User: The target is a copper(I)-binding protein from Xanthomonadaceae.

Target sequence: MKLPLASLLALLLAACQPTPQGAAGDGGHASGISVASPWLRETPPGAPVVGGFLTLQNPSSGDDRLLAVESALAQRIEIHAMRDEGGVARMRELADGLPLPGGATVELQPGGHHLMFIQPQRPLQAGEHVEATLVFERAGRVPVTFEVRPLSASGASPHH

Starting nanobody, numbered sequentially along the chain: QVQLQESGGGLVQAGGSLRLSCTYSGQTDDIFALGWFRQAPGKERETVATILLKRGLTQYADAVKGRFTISRDNAKDTVYLEMNSLKPEDTAVYYCASLDPGYGGGVFNNWGQGTQVTVSS

The two are predicted to dock like this:
């Protein structure tokens, strides 16, 4: 009758923890600009333009510039600055783009700097999402999704 | 501040024509867009036609395409609405408005007092 009993072997297996291999977070080197709260104003039928708004933060010490915005919604998207000139608000297109100094936060908001989508391809309803690309001089091309908000959320309405 | 004054409304037979005028004055250098709007009794105000001043780009409501034309005369600081093939459904108060640069994007916030257009059968 057999059987020998043999073999002790302690096998200590440390479980390999997989190291997460992640891309850099939002605002990585290719998109060193932080984008917050991108939204578009809802449009009635026949609206000739759509206002666009967002907040840009340049966390780096170096200056950047928003050169352009591209979207299938409109063939032309302008960057506008609002300046107070002698007590009068004046809208100026920034044909050379929007400066983003190192460490600065630049807000595009109703009554201030903003995007102007010229002759949008369709009307916009609140709750829709619109894809676009922000084109920066240094950070390059950054995809963004704008949320369409109601006209009432902008605080603007016609007055007489 | 921008002031807007409409004129040219009146009574016309169906199939007839009218031309509305809107003269703008004051701080007009910053006007981004001008538009014609209308409001029939018991209805909401609606867009009829718009023009972007710098680029001359125009848009029309579907109900007026091919019948109405918006245009402008820079020398007179005047925008026009040429209305042809008028229908009783075109009966409304017509307003001129300008787009305010202070609010950005798509907001017409300076309004004229309006001119009545009545189209009879």
């Amino acid at each position: 009758m057999k059987l020998p009993l043999a073999s002790l072997l302690a096998l200590l297996l440390a479980a390999c923890q997989p190291t997460p291999q992640g891309a850099a977070g939002d605002g990585g080197h290719a998109s060193g600009i932080s984008v917050a709260s991108p939204w578009l104003r809802e449009t009635p039928p026949g609206a000739p333009v759509v206002g666009g708004f967002l907040t840009l933060q340049n966390p780096s010490s170096g200056d950047d510039r928003l050169l352009a915005v591209e979207s299938a919604l409109a063939q032309r998207i302008e960057i506008h600055a609002m300046r107070d000139e002698g007590g009068v608000a004046r809208m100026r297109e920034l044909a050379d783009g929007l400066p983003l100094p190192g460490g600065a936060t630049v807000e595009l908001q109703p009554g201030g700097h903003h995007l102007m989508f010229i002759q949008p391809q369709r009307p916009l309803q609140a709750g829709e999402h619109v894809e676009a690309t922000l084109v920066f001089e240094r950070a390059g091309r950054v995809p963004v999704t704008f949320e369409v908000r109601p006209l009432s959320a902008s605080g603007a309405s016609p007055h007489h | 501040q921008v002031q807007l004054q409409e004129s040219g409304g009146g009574l016309v037979q169906a199939g007839g024509s009218l031309r509305l005028s809107c003269t703008y004055s004051g701080q007009t250098d910053d006007i981004f867009a001008l538009g014609w709007f209308r409001q029939a009794p018991g209805k909401e105000r609606e867009t009829v036609a718009t023009i972007l001043l710098k680029r001359g780009l125009t848009q029309y409501a579907d109900a007026v395409k091919g019948r109405f034309t918006i245009s402008r005369d820079n020398a007179k600081d005047t925008v026009y609405l040429e209305m042809n093939s008028l229908k009783p459904e075109d009966t409304a108060v017509y307003y001129c408005a300008s787009l305010d640069p202070g609010y950005g994007g798509g907001v017409f916030n300076n309004w004229g007092q309006g001119t009545q257009v009545t189209v009879s059968s």

The structures, and whether a swap strengthens, weakens or maintains binding, are computed rather than measured.

What does L57G/G106K do to the binder?

Reply: The modelled interface deteriorates sharply. Beforehand, L57 in CDR2 rests against target Q119, and G106 in CDR3 grazes target V49. The variant has no reliable pose, so contacts cannot tell us whether removing the leucine or adding the lysine matters more. The starting design remains the incumbent, the best so far, on which the next step builds.

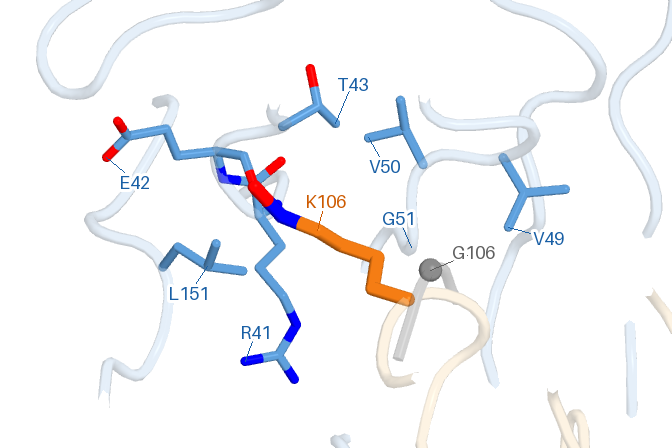
G106K near target R41, V49 and G51, with the old side chain gray, the new one orange and target residues blue. Throughout, dashed lines are the polar contacts of just the one model drawn; the text counts only contacts that most of the models share.

User: What about V107L/F108L in CDR3?

Reply: The modelled interface deteriorates, and the incumbent stays. Binder V107 lies against target R41 and binder F108 against target P48, but neither leucine keeps a steady contact. CDR2 also loses contacts, suggesting that hydrophobic character without the matching shape is insufficient here.

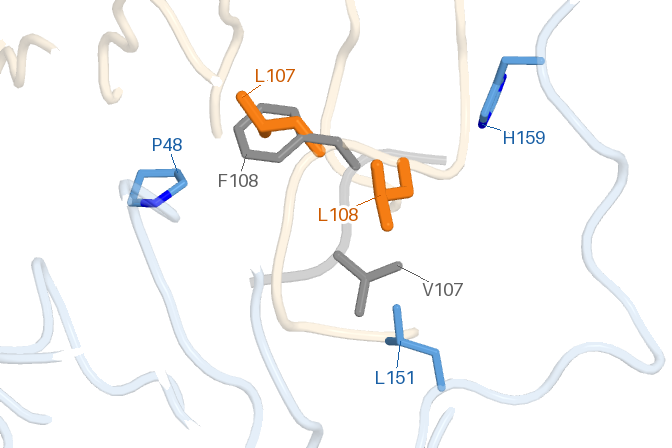
V107L/F108L, with the old binder overlaid on the new pose, and target P48, L151 and H159.

User: And D30P in CDR1?

Reply: The modelled interface is essentially unchanged, so the swap is not kept. The aspartate forms salt bridges with target R90 and R92, whereas proline makes no lasting contact. Those charge pairs appear to contribute little overall.

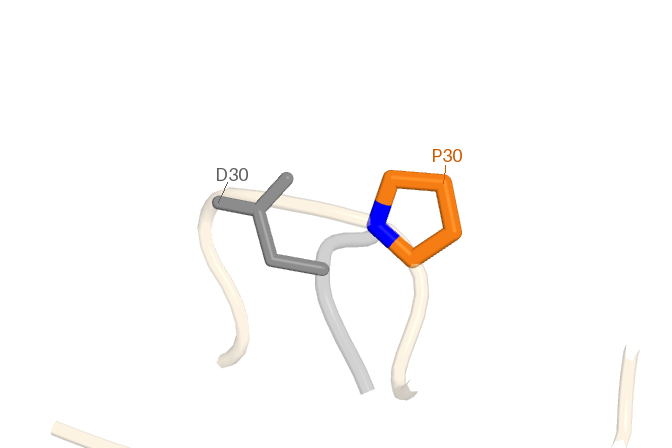
D30P, with the old binder overlaid on the new pose and no target residue near enough to draw.

User: How does D30N/F108Y fare?

Reply: This step makes the modelled interface deteriorate and is dropped. Neutral N30 in the binder still touches target R90 but forms no salt bridges. The tyrosine only brushes target P48, where phenylalanine sits snugly, and binder K54 loses its salt bridge to target E93. Since losing the aspartate alone is tolerated, the added hydroxyl is a suspect, though it is not tested separately.

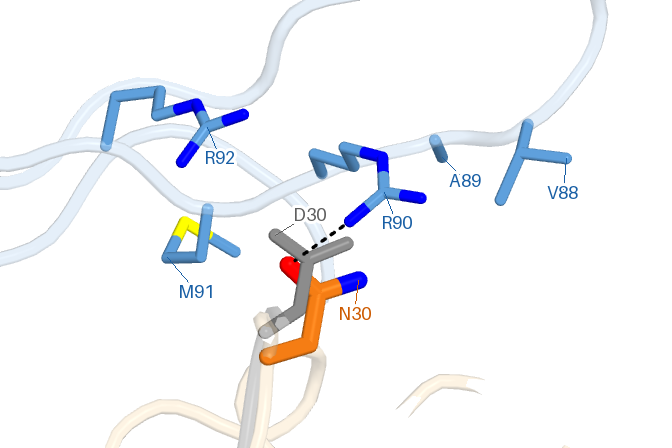
D30N beside target A89, R90 and R92.

User: What happens with R55K in CDR2?

Reply: The modelled interface holds about level, leaving the incumbent in place. Like arginine, lysine pairs with target E78 while holding a positive charge near target R76. It gives up packing against R76 and probably leaves the mix of attraction and repulsion much as it is.

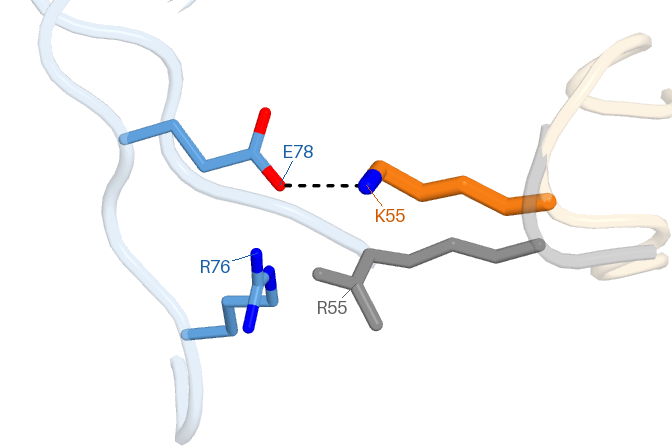
R55K with target R76 and E78.

User: And L57H/G105H?

Reply: The modelled interface deteriorates heavily, and both swaps are discarded. Binder H57 keeps leucine's contact with target Q119 and adds a hydrogen bond. In CDR3, G105 skims the target around V49 and G51, whereas histidine meets target F53 and hydrogen-bonds to target H114. Elsewhere, contacts with target V49, E93 and R41 are lost, so accommodating the ring may cost more than it gains.

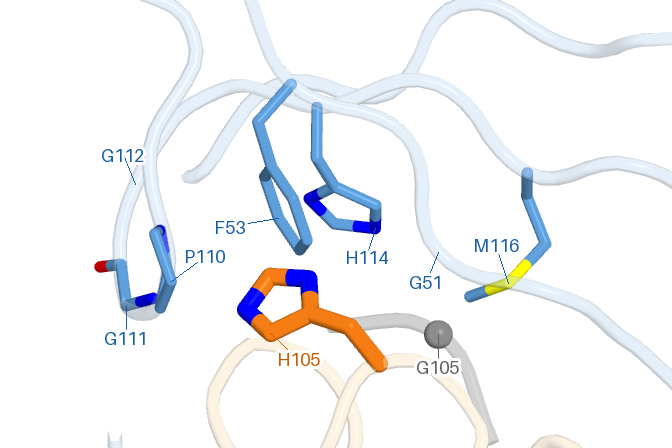
G105H among target G51, F53, H114 and M116.

User: What comes of F32L/Y103F?

Reply: The modelled interface deteriorates, so the incumbent stands. F32 in CDR1 nestles among target V49, H80, M91 and M116, while leucine only just reaches M116. CDR3 position 103 keeps its backbone hydrogen bond to target R41. Underfilling that largely hydrophobic patch is the likelier cause, although the swaps come together.

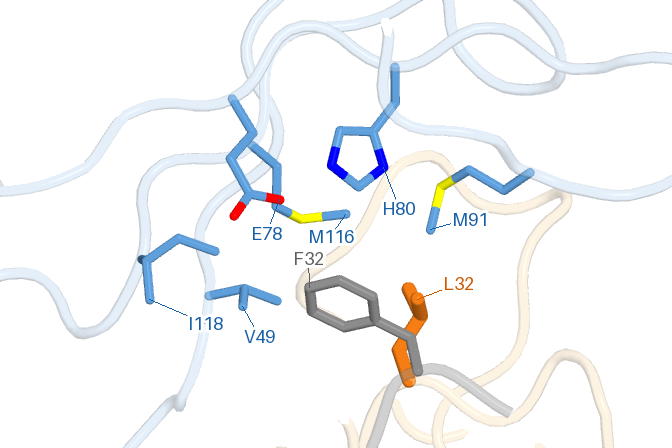
F32L facing target V49, H80, M91 and M116.

User: What does L52W do in CDR2?

Reply: It makes the modelled interface deteriorate severely and is set aside. Leucine fits against target P48, V49 and I118, but with tryptophan no dependable pose emerges. The double ring is plausibly too large for that space.

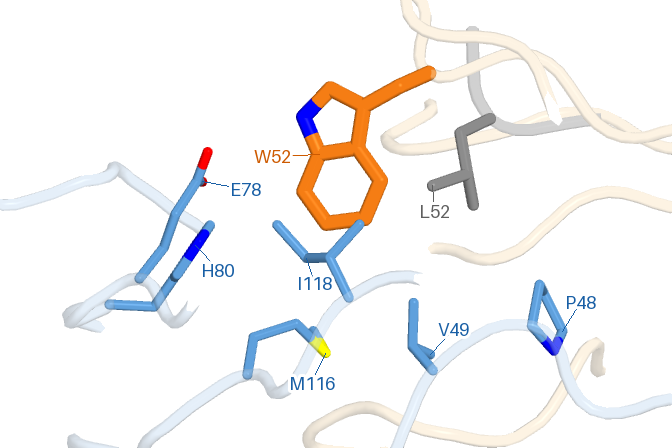
L52W near target P48, V49 and I118.

User: And L52R/P101A?

Reply: Again the modelled interface deteriorates severely, and neither swap survives. A charge replaces the leucine at that nonpolar patch, and CDR3 loses the proline lying against target M91. Either could be costly, but the pose is too uncertain to show new contacts.

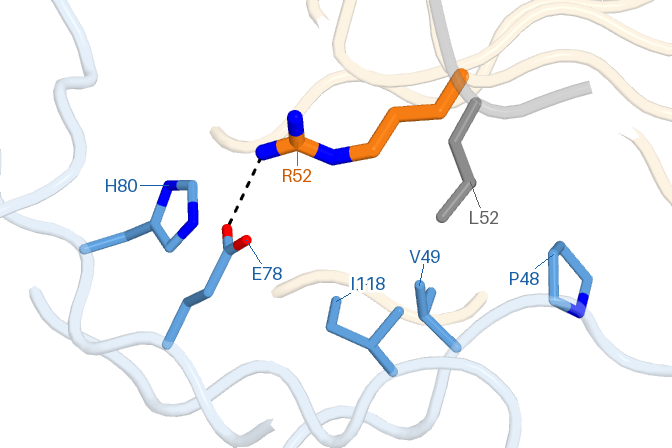
L52R with target P48, V49, E78 and I118.

User: How about G105I/F108W?

Reply: The modelled interface deteriorates by a wide margin, so the incumbent is retained. Isoleucine presses against target V49, V50, G51, H114 and M116, a surface glycine at most grazes, and tryptophan keeps the contact with target P48. Yet binder T50 leaves target P48, binder L52 leaves target V49, and binder G102 loses its backbone bond to target G111. The added bulk may push neighbouring residues out of place.

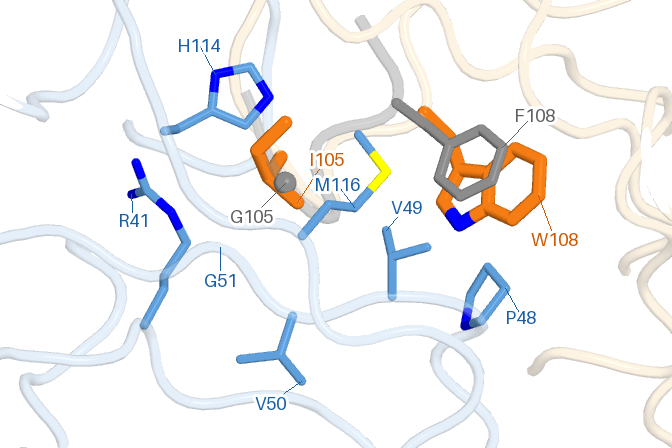
G105I/F108W against target P48, V49, H114 and M116.

User: What about L52F?

Reply: The modelled interface deteriorates, though less than with tryptophan, and leucine stays. Phenylalanine keeps target P48, V49 and I118 and also reaches Q119. Binder P101 gains a backbone hydrogen bond to target H114, but binder F32 loses touch with target V49. Leucine's size seems the better fit.

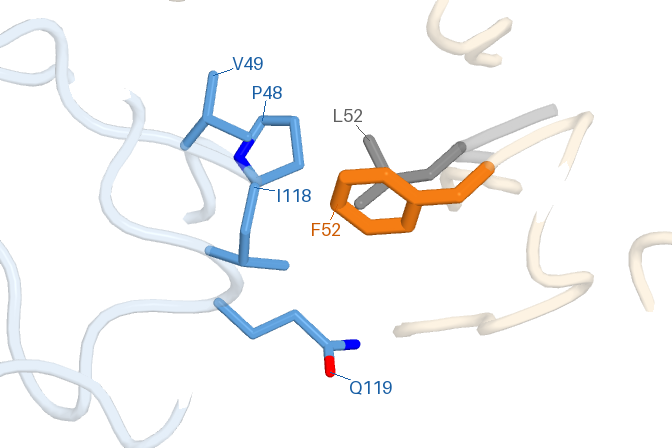
L52F beside target P48, V49, I118 and Q119.

User: What happens with R55Y?

Reply: The modelled interface improves, making this the new incumbent. Tyrosine trades the salt bridge to target E78 for a hydrogen bond and lies along target R76, E78 and I118. Binder K54 now pairs with target E78, although binder T58, G102 and Y103 lose backbone hydrogen bonds. Unlike arginine or lysine, tyrosine puts no positive charge beside target R76, which, with its broader packing, probably explains the gain.

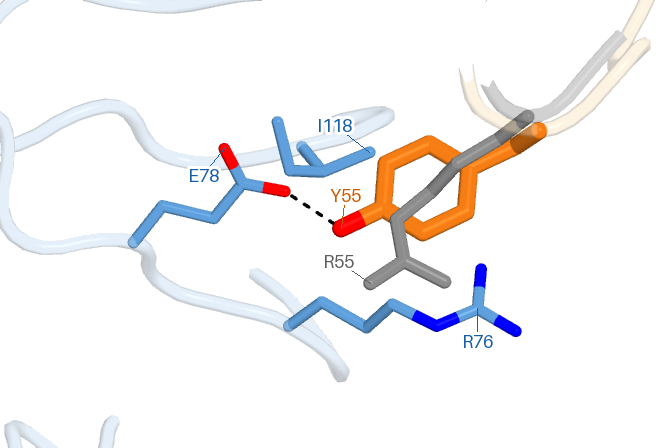
R55Y with target R76, E78 and I118.

User: And F32Y/L57Y on that incumbent?

Reply: The modelled interface stays about the same, so neither is carried forward. Binder Y32 hydrogen-bonds to target E78 and keeps H80 and I118, but gives up phenylalanine's contacts with V49 and M116. Binder Y57 keeps target Q119 and adds I118, while binder Q59 loses its bond to the backbone of target G46. Gains and losses appear to cancel.

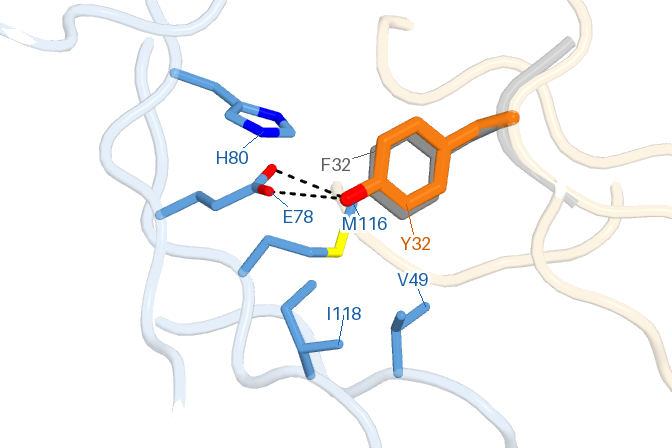
F32Y among target V49, E78, H80, M116 and I118.

User: How does G102N/G106R fare in CDR3?

Reply: The modelled interface deteriorates steeply, and the R55Y incumbent remains. Both glycines touch the target only lightly. Asparagine meets target R90 and bonds to the M91 backbone, while arginine engages target H114 and M116. Binder T58 regains its hydrogen bond, but binder F32, Q59 and V107 lose target H80, G46 and R41 respectively. Larger side chains in this loop may again disturb the overall fit.

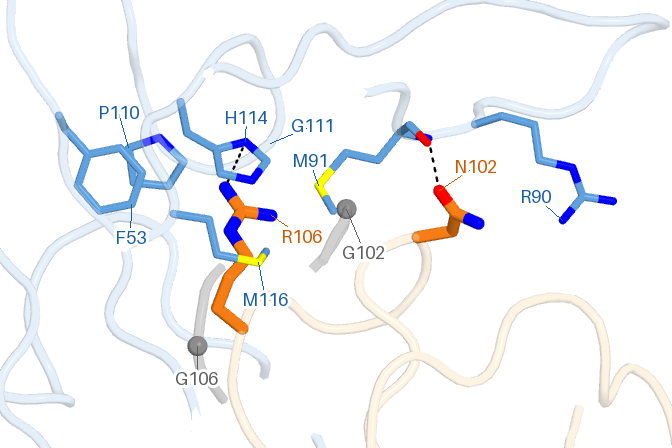
G102N/G106R near target R90, M91, H114 and M116.

User: What does D30N/Y103G do?

Reply: With this step the modelled interface improves, and both swaps join the incumbent. Binder N30 exchanges the salt bridge to target R90 for packing against it and a hydrogen bond to the backbone of target A89. Binder D29 takes over that salt bridge. Binder Y103 only grazes target H160, and its glycine replacement only grazes target R41. Binder Q27 gains contact with target V88 and binder Q59 bonds to target Q119, though binder F32 loses target V49. Glycine may let CDR3 settle differently, but neither swap can be credited alone, and D30N also appears in an earlier losing pair.

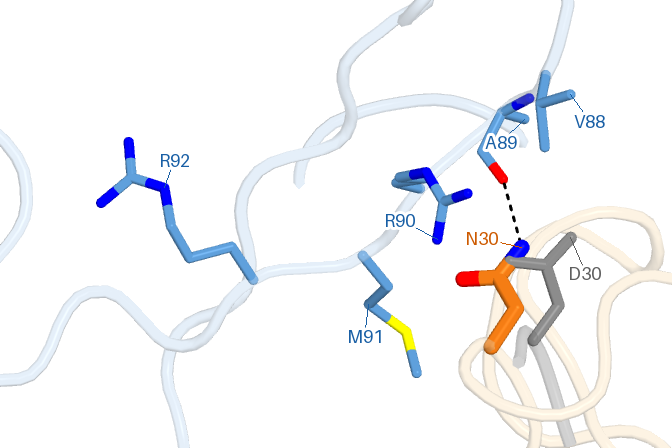
D30N alongside target V88, A89 and R90.

User: Which design is best overall, and what does this target want?

Reply: The best predicted design carries D30N/R55Y/Y103G, and its interface is confidently modelled.

Final sequence: QVQLQESGGGLVQAGGSLRLSCTYSGQTDNIFALGWFRQAPGKERETVATILLKYGLTQYADAVKGRFTISRDNAKDTVYLEMNSLKPEDTAVYYCASLDPGGGGGVFNNWGQGTQVTVSS

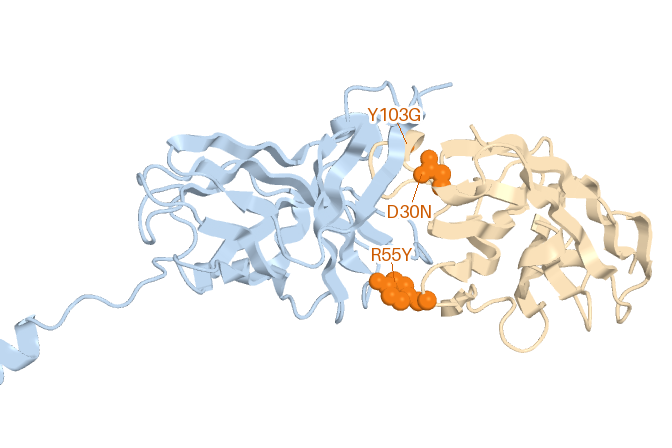
The whole final complex, with the target pale blue, the binder pale orange and side chains that differ from the start as orange spheres.

The predictions favor a closely fitted hydrophobic centre: an aromatic ring at binder position 32 against target H80, M91, M116 and I118, leucine at 52 against target P48 and V49, and phenylalanine at 108 against target P48. Binder P101 and V107 extend this to target M91 and R41. Among these positions, only 52 is tested alone.

Beside target R76 and E78, they favor neutral tyrosine at binder position 55, with binder K54 supplying salt bridges to target E78 and E93. Binder position 30 need not be charged, and leucine or tyrosine at 57 can cover target Q119.

They disfavor aromatic bulk at binder position 52 and, on the evidence of paired swaps, a smaller side chain at 32 or larger residues in place of the glycines at 102, 105 and 106. New contacts from those CDR3 positions repeatedly come with losses elsewhere, so the predictions favor keeping that stretch slim.